# A nanobody against an archaeal serine–tRNA ligase

Target sequence, from the serine–tRNA ligase of a Marine Group I thaumarchaeote: MKNRQRKNLRRQGAIERIEPTIEKYEKILPAEKELLKLMRKEKDLPPNNIPMMEKKIKQFEKKLERAKNTLENTKANLNG

Starting nanobody (VHH): EVQLVESGGGLVQAGGSLRLSCVASGINFKYDTLAWYRQPPGNERDWVATIFKKITAYADSVKGRFTVSRDNAKNTLYLQMNSLEPEDTATYYCWDDDRQIWGQGTLVTVSS

Computed backbone of the complex, before any changes:
């Protein structure tokens, strides 16, 4: 009883830390992609700006996917 | 210590204008991607505008009414908001995308 309650409190704490991270990346990624679209139309932009922005977006997408997977696993363990 | 401090919010009548400022301390904005987000009361934080070098991008809901700009000498990001509507009521946040930090927010209330 008490050991199960302690594990669930830790898992709930982890969920509370993970959900804001997911919300952040879900809100900023569309803005980043719109900026990249406009950067591709700009003829005078230094050539390395596009690859750097593409890399940043990939890194953010990876972080978002990892956070979603961790959240899903943590919620599943609450039920177990 | 790194801080972003927004100012310029307040109460304004529909159709009016406001200019928001965001001043950075402890960092140099010069080469950073900077943005404005807003959080209407009881709602999620939504993107408003982004600036990178000479490139600006806007959410559809503010395009044509809002203008984002920067003054690198003053280390300041601006948002000029014209033709304000009650739906623009929100806390406005400065965002430095490179450093992944938020400002504290400034409240804009648009009354009809």
């Amino acid at each position: 009883m008490k050991n199960r309650q302690r594990k669930n409190l830790r898992r709930q704490g982890a969920i509370e830390r993970i959900e804001p991270t997911i919300e952040k990346y879900e809100k900023i990624l569309p803005a980043e992609k719109e900026l990249l679209k406009l950067m591709r139309k700009e003829k005078d932009l230094p050539p390395n700006n596009i690859p750097m922005m593409e890399k940043k977006i990939k890194q953010f997408e990876k972080k978002l996917e990892r956070a979603k997977n961790t959240l899903e696993n943590t919620k599943a363990n609450l039920n177990g | 210590e790194v801080q972003l401090v927004e100012s310029g919010g307040g109460l304004v009548q529909a159709g009016g204008s406001l200019r928001l400022s965001c001043v950075a301390s402890g960092i140099n904005f010069k080469y950073d991607t900077l943005a404005w987000y807003r959080q209407p009361p009881g709602n999620e934080r939504d993107w408003v505008a982004t600036i990178f070098k000479k490139i600006t991008a806007y959410a559809d809901s503010v395009k044509g009414r809002f203008t984002v700009s920067r003054d690198n000498a003053k280390n300041t990001l601006y948002l000029q908001m014209n033709s304000l509507e009650p739906e623009d009521t929100a806390t406005y946040y400065c965002w430095d995308d490179d450093r992944q930090i938020w400002g504290q927010g400034t409240l804009v209330t648009v009354s009809s």

The site was mostly helical, with a hydrophobic stretch formed by target Ile28, Ala31, Leu35, Leu38 and Met39. To one side lay Glu42, Leu45, Pro46 and Asn49. To the other lay Tyr25 and Phe60, among Lys24, Lys27, Lys56 and Lys63.

All structures and binding effects here are model predictions, and experiments might show otherwise. Residues are numbered sequentially along each chain, not by an antibody scheme. Each trial mutated the parent sequence, meaning the best design up to that point.

## CDR2 and CDR3 at either end of the site

Trial 1. Under F52P/K53D/I55L, predicted affinity moved sharply downward. In the parent sequence, binder Phe52 and Ile55 both lay against target Leu35 and Met39, while Lys53 grazed the region around Pro46. The variant could not be placed reliably, so its contacts were unknown. Proline may have cost both the aromatic surface and the shape of the loop.

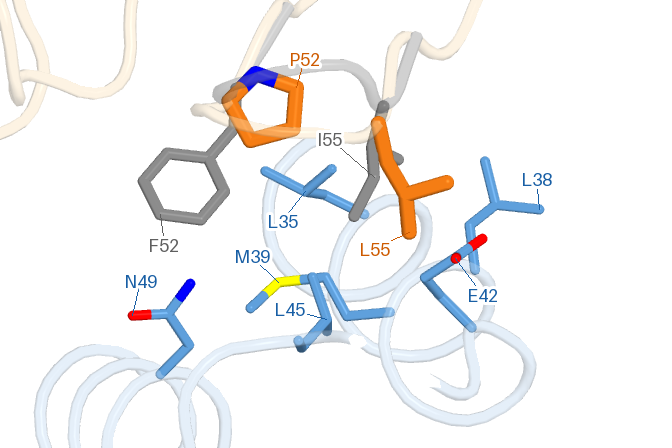
I55L and F52P near target Leu35, Met39 and Asn49, with old side chains in gray, new ones in orange and target residues in blue. Here and below, any dashes link polar atoms that lie close in one sampled model; a bond that most other predictions lack is treated as absent in the text.

Trial 2. Should the binder carry K54S/Q100K, its affinity was expected to fall steeply. Binder Lys54 had formed salt bridges with target Glu42 and Asp44, and Gln100 had hydrogen-bonded to target Lys24. No dependable binding geometry emerged. Serine could not replace the ion pairs, and a lysine at 100 would plausibly be repelled by Lys24.

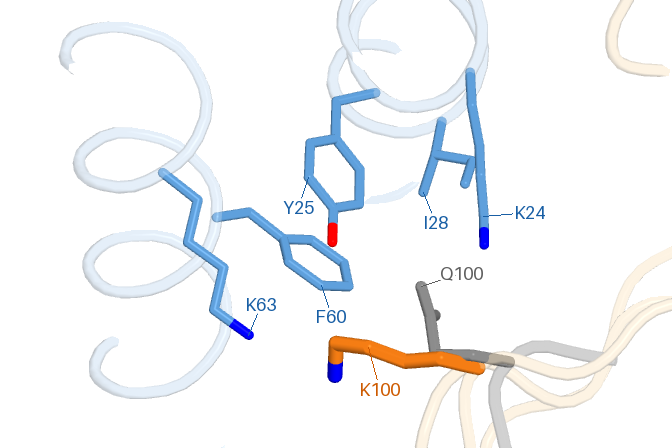
Q100K beside target Lys24, Tyr25, Phe60 and Lys63.

Trial 3. The short version for A57L/Q100G: much worse predicted binding. Binder Ala57 had only brushed target Glu34 and Leu38, and glycine removed the side chain that had reached target Lys24. The variant's position was again uncertain, leaving crowding at 57 and the loss at 100 as possible causes.

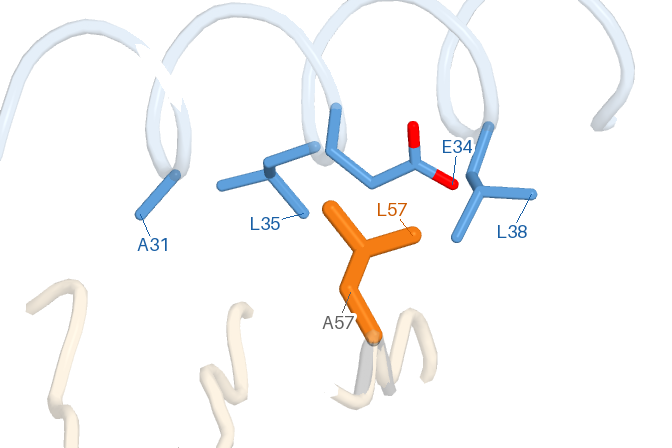
A57L, with the variant laid onto the earlier design's pose, near target Glu34, Leu35 and Leu38.

Trial 4. F52Y/R99T/Q100E was predicted to make the nanobody bind better, and the variant became the parent sequence. Binder Tyr52 kept the ring's contacts with target Leu35 and Met39 and added a hydrogen bond to Asn49, which binder Lys53 now also bonded. Binder Glu100 formed salt bridges with target Lys24 and Lys63, hydrogen-bonded to Tyr25 and rested against Phe60. Neither residue at 99 held a lasting contact. The hydroxyl and the carboxylate both suited their neighbours, though their contributions were not separated.

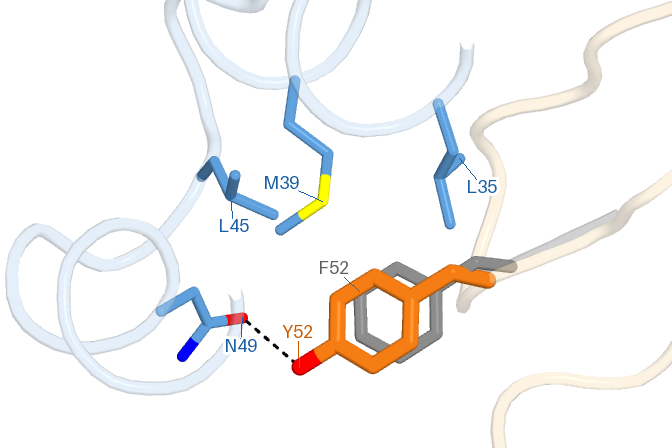
F52Y among target Leu35, Met39, Leu45 and Asn49.

Trial 5. With K53R/D98S, modelled affinity moved upward, and both mutations were carried forward. Binder Arg53 kept the hydrogen bond to target Asn49 and also lay against Pro46, a contact suited to its broad, flat end. Binder Ser98 hydrogen-bonded to target Lys56, where Asp98 had made a salt bridge. Binder Thr33 gained contact with target Leu35, so a small shift in fit may have contributed.

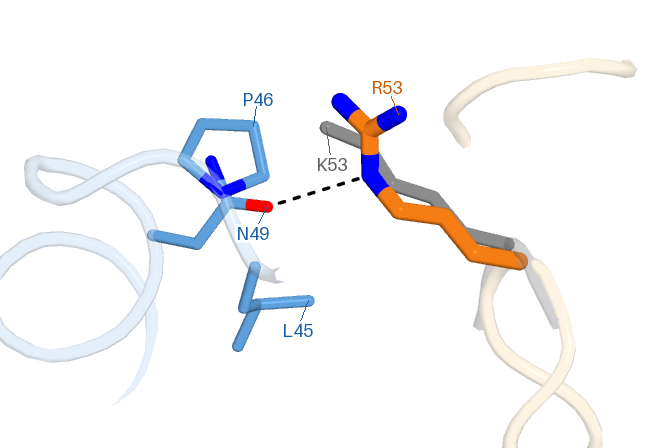
K53R beside target Leu45, Pro46 and Asn49.

Trial 6. Should the binder carry R53L/E100K, the prediction was a large fall in affinity. Binder Leu53 lost the bond to target Asn49 and the contact with Pro46. Binder Lys100 only skimmed target Lys24 and Tyr25, consistent with a positive charge being unwelcome among lysines. Binder Lys54 recovered its original salt bridges, evidently without making up the difference.

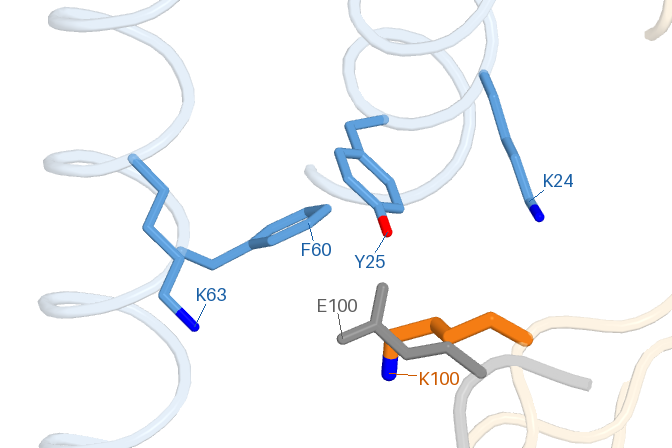
E100K near target Lys24, Tyr25, Phe60 and Lys63.

## Around target Leu35 and its polar flanks

Trial 7. The short version for T50S/Y52W/D97S: worse binding was expected. Binder Trp52 extended to target Leu45 but gave up the hydrogen bond to Asn49. Ser50, like the threonine before it, hardly reached target Leu35. Binder Ser97 removed a negative charge near target Glu32, but also the salt bridge to Lys56. The lost polar contacts may have outweighed the larger ring.

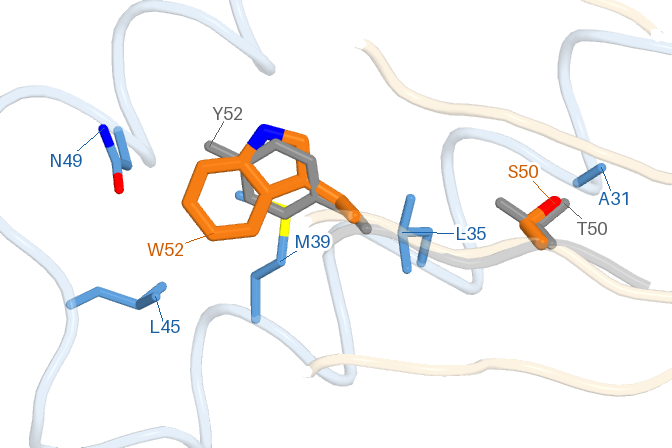
Y52W and T50S near target Ala31, Leu35, Met39 and Asn49.

Trial 8. R53K/A57V/S98T was predicted to leave binding about the same, and the parent sequence was retained. Binder Val57 met target Glu34, Leu35 and Leu38, which alanine had scarcely reached, and Thr98 preserved the hydrogen bond to target Lys56. However, Lys53 sat only loosely by target Pro46 and Asn49, and binder Trp47 lost contact with target Glu34. Gains and losses may have cancelled.

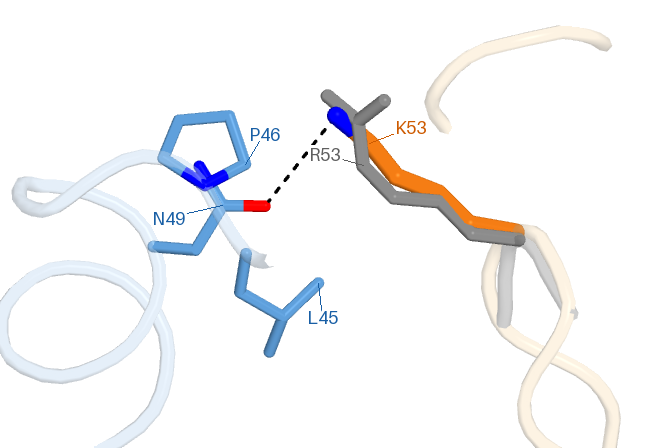
R53K next to target Leu45, Pro46 and Asn49.

Trial 9. Under A57I/E100M, computed affinity dropped a long way. Binder Ile57 touched the same target residues as valine had, again with Trp47 losing target Glu34. Binder Met100 stayed against target Tyr25 and Phe60 and had a backbone hydrogen bond with Lys24, but the salt bridges were gone. This suggested that hydrophobic contact could not substitute for the charge, although the bulk at 57 may have added a cost.

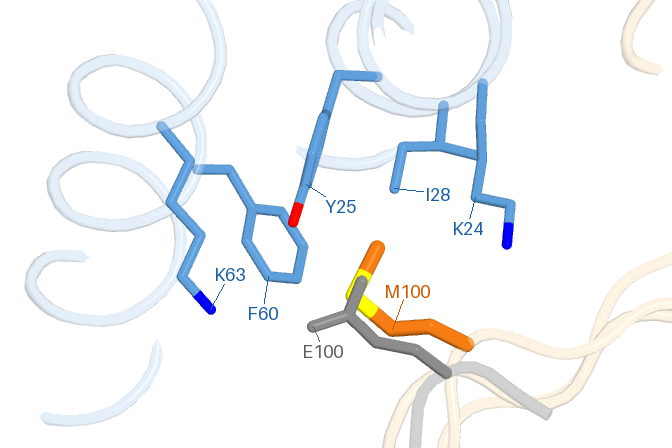
E100M among target Lys24, Tyr25, Phe60 and Lys63.

Trial 10. Should the binder carry T33Y/D97W, its affinity was expected to fall substantially. Binder Tyr33 reached beyond target Leu35 to Glu32 and Met53. Binder Trp97 hydrogen-bonded to Glu32 and lay against Lys56 and Phe60, without the earlier salt bridge. Binder Glu100 also lost its close packing with target Tyr25. The new contacts did not explain the decline, though the large rings may have disturbed the surrounding fit.

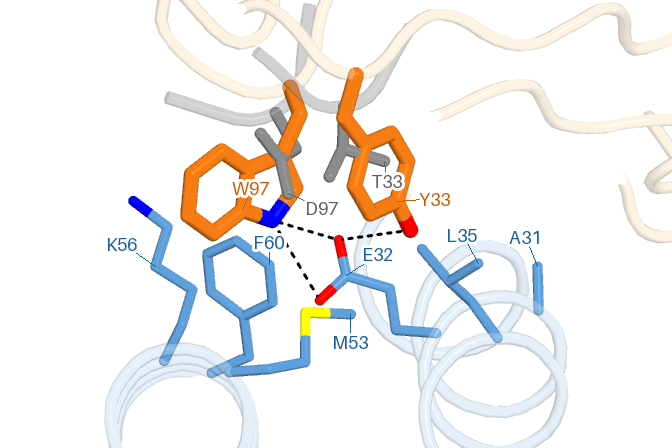
D97W and T33Y near target Glu32, Leu35, Met53, Lys56 and Phe60.

Trial 11. The short version for Y52F/R53K/E100Q: predicted binding was far weaker. These mutations restored the starting residues at all three positions. Binder Phe52 lost the hydrogen bond to target Asn49, Lys53 kept its own but left Pro46, and Gln100 made only glancing contact near target Lys24. Since R53K had appeared in a neutral variant in trial 8, the missing hydroxyl and carboxylate seemed the likelier causes.

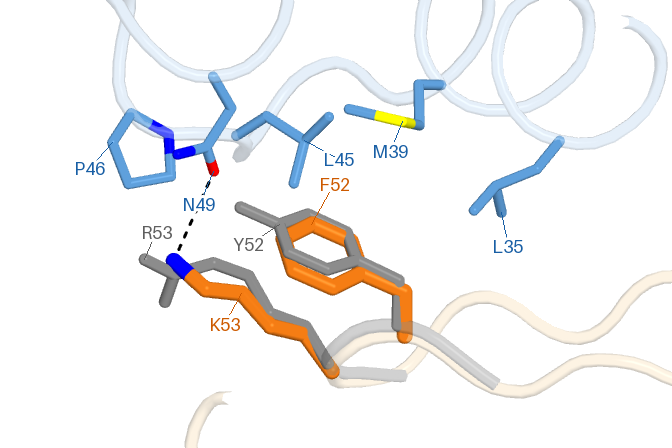
Y52F and R53K beside target Leu35, Met39, Pro46 and Asn49.

Trial 12. T50I/D97S was predicted to improve binding, and this variant became the parent sequence. Binder Ile50 settled against target Ala31, Glu32 and Leu35, filling a largely nonpolar space that threonine had hardly used. Binder Ser97 gave up the salt bridge to target Lys56 but stayed against it, and replaced the likely repulsion from Glu32 with a hydrogen bond. D97S had also been part of the loss in trial 7, where that bond was absent, so its value may depend on the accompanying residues.

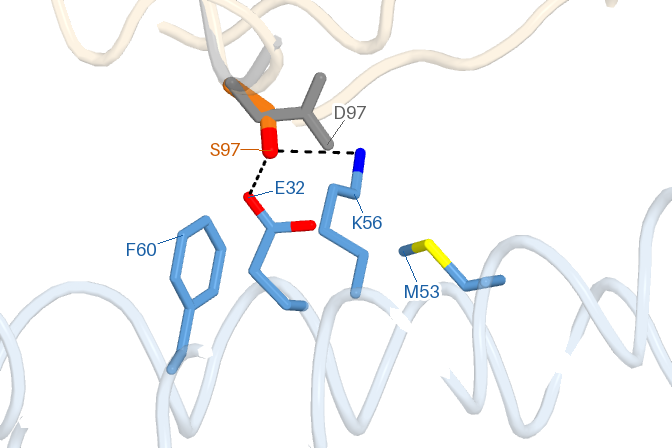
D97S near target Glu32, Met53, Lys56 and Phe60.

## CDR3 by target Phe60, and the CDR2 edge

Trial 13. Under R53I/S97W, predicted affinity moved steeply downward. Binder Ile53, like leucine earlier, could not hydrogen-bond to target Asn49 and lost Pro46. Binder Trp97 lay across target Glu32, Lys56 and Phe60 but lacked the serine's hydrogen bond. Each mutation thus removed a polar contact, and either could have caused the loss.

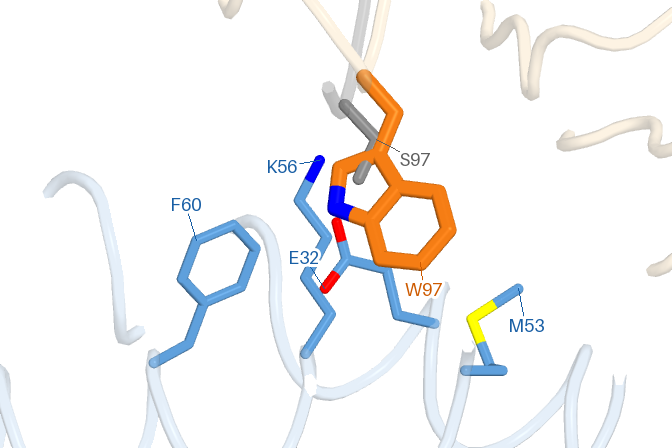
S97W among target Glu32, Met53, Lys56 and Phe60.

Trial 14. Should the binder carry W95I/E100W, its modelled affinity would fall. Binder Trp95 had spanned target Ile28, Glu32 and Phe60, whereas the smaller isoleucine made no persistent contact. Binder Trp100 lay along target Lys24, Lys27 and Ile28, without the salt bridges. New hydrogen bonds from binder Tyr37 and Arg45 to target Lys27 suggested a shifted fit, which may have softened the loss.

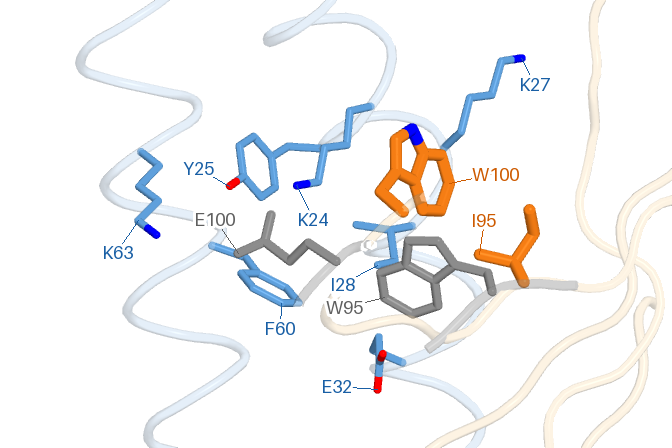
E100W and W95I near target Lys24, Lys27, Ile28, Glu32 and Phe60.

Trial 15. The short version for K54Y/I55Y/A57I: much poorer computed binding. Binder Lys54 had no stable contact in this parent sequence and Ala57 only a slight one, but Ile55 was nestled among target Leu35, Leu38, Met39, Glu42 and Leu45. The variant had no trustworthy placement on the target. Tyrosine may have been too large for the space at 55, though the other mutations could not be excluded.

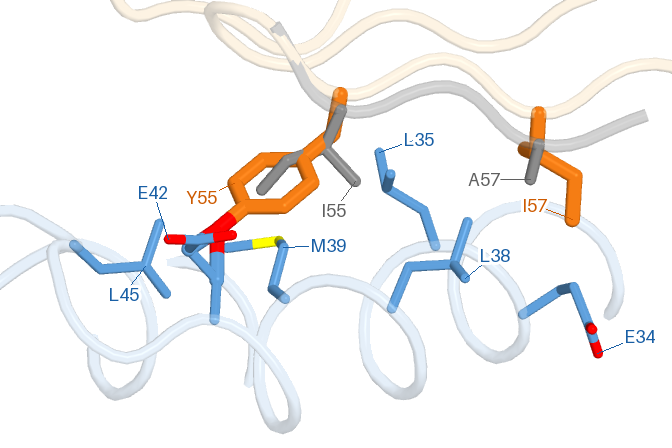
I55Y and A57I near target Glu34, Leu35, Leu38, Met39 and Leu45.

Trial 16. A57L/S97N/S98N was predicted to make the nanobody bind far worse. Binder Asn97 kept the hydrogen bond to target Glu32, and both asparagines had backbone hydrogen bonds with Lys56, which Ser98 had no longer been engaging. Binder Leu57 reached target Glu34 and Leu38, but binder Trp47 lost Glu34 and Ile50 lost Glu32 and Leu35. The leucine may have propped this part of the interface apart.

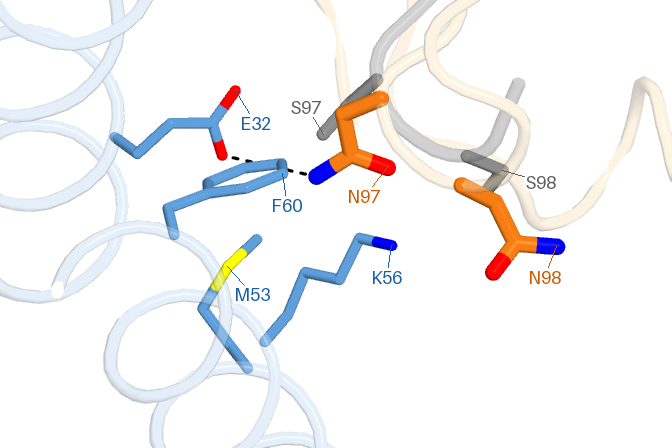
S97N and S98N beside target Glu32, Met53, Lys56 and Phe60.

## The whole interface

The best design was the variant from trial 12, carrying T50I/F52Y/K53R/D97S/D98S/R99T/Q100E. It was predicted to bind far better than the starting nanobody, with moderate confidence in the modelled interface.

Final sequence: EVQLVESGGGLVQAGGSLRLSCVASGINFKYDTLAWYRQPPGNERDWVAIIYRKITAYADSVKGRFTVSRDNAKNTLYLQMNSLEPEDTATYYCWDSSTEIWGQGTLVTVSS

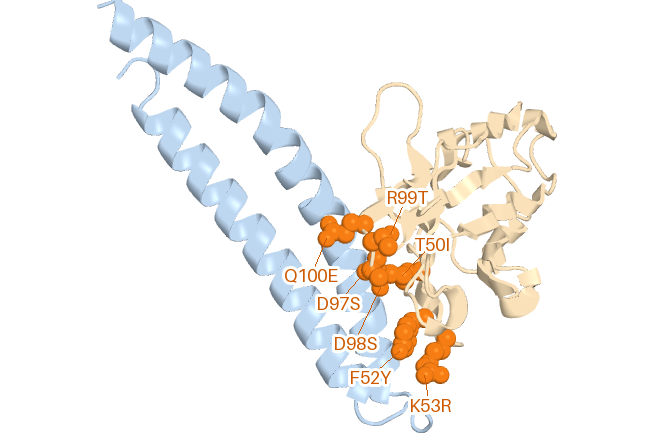
The final complex, with the target in pale blue, the binder in pale orange and side chains that differ from the start as orange spheres.

Mutations were always tried in groups, so preferences at single positions remain inferences. Along the target's hydrophobic stretch, the predictions favored isoleucine at binder positions 50 and 55, flanking target Leu35, and tyrosine at 52, which covered Leu35 and Met39 while bonding to Asn49. Binder Trp47, Tyr37 and Trp95 continued this surface over target Ala31, Ile28 and Phe60.

At the edges, the predictions favored matched polar groups: glutamate at binder 100 between target Lys24 and Lys63, a long hydrogen-bond donor such as arginine at 53 for target Asn49, and a small neutral serine at 97 beside target Glu32. Binder Glu44 retained its salt bridge to target Lys27.

They disfavored variants that lost or reversed the negative charge at binder 100, put an aliphatic residue at 53 or tryptophan at 97, or enlarged 57 beyond valine. Extra bulk often added contacts without improving predicted binding, so the designs to favor were those that filled the space by target Leu35 while keeping the polar contacts at both ends.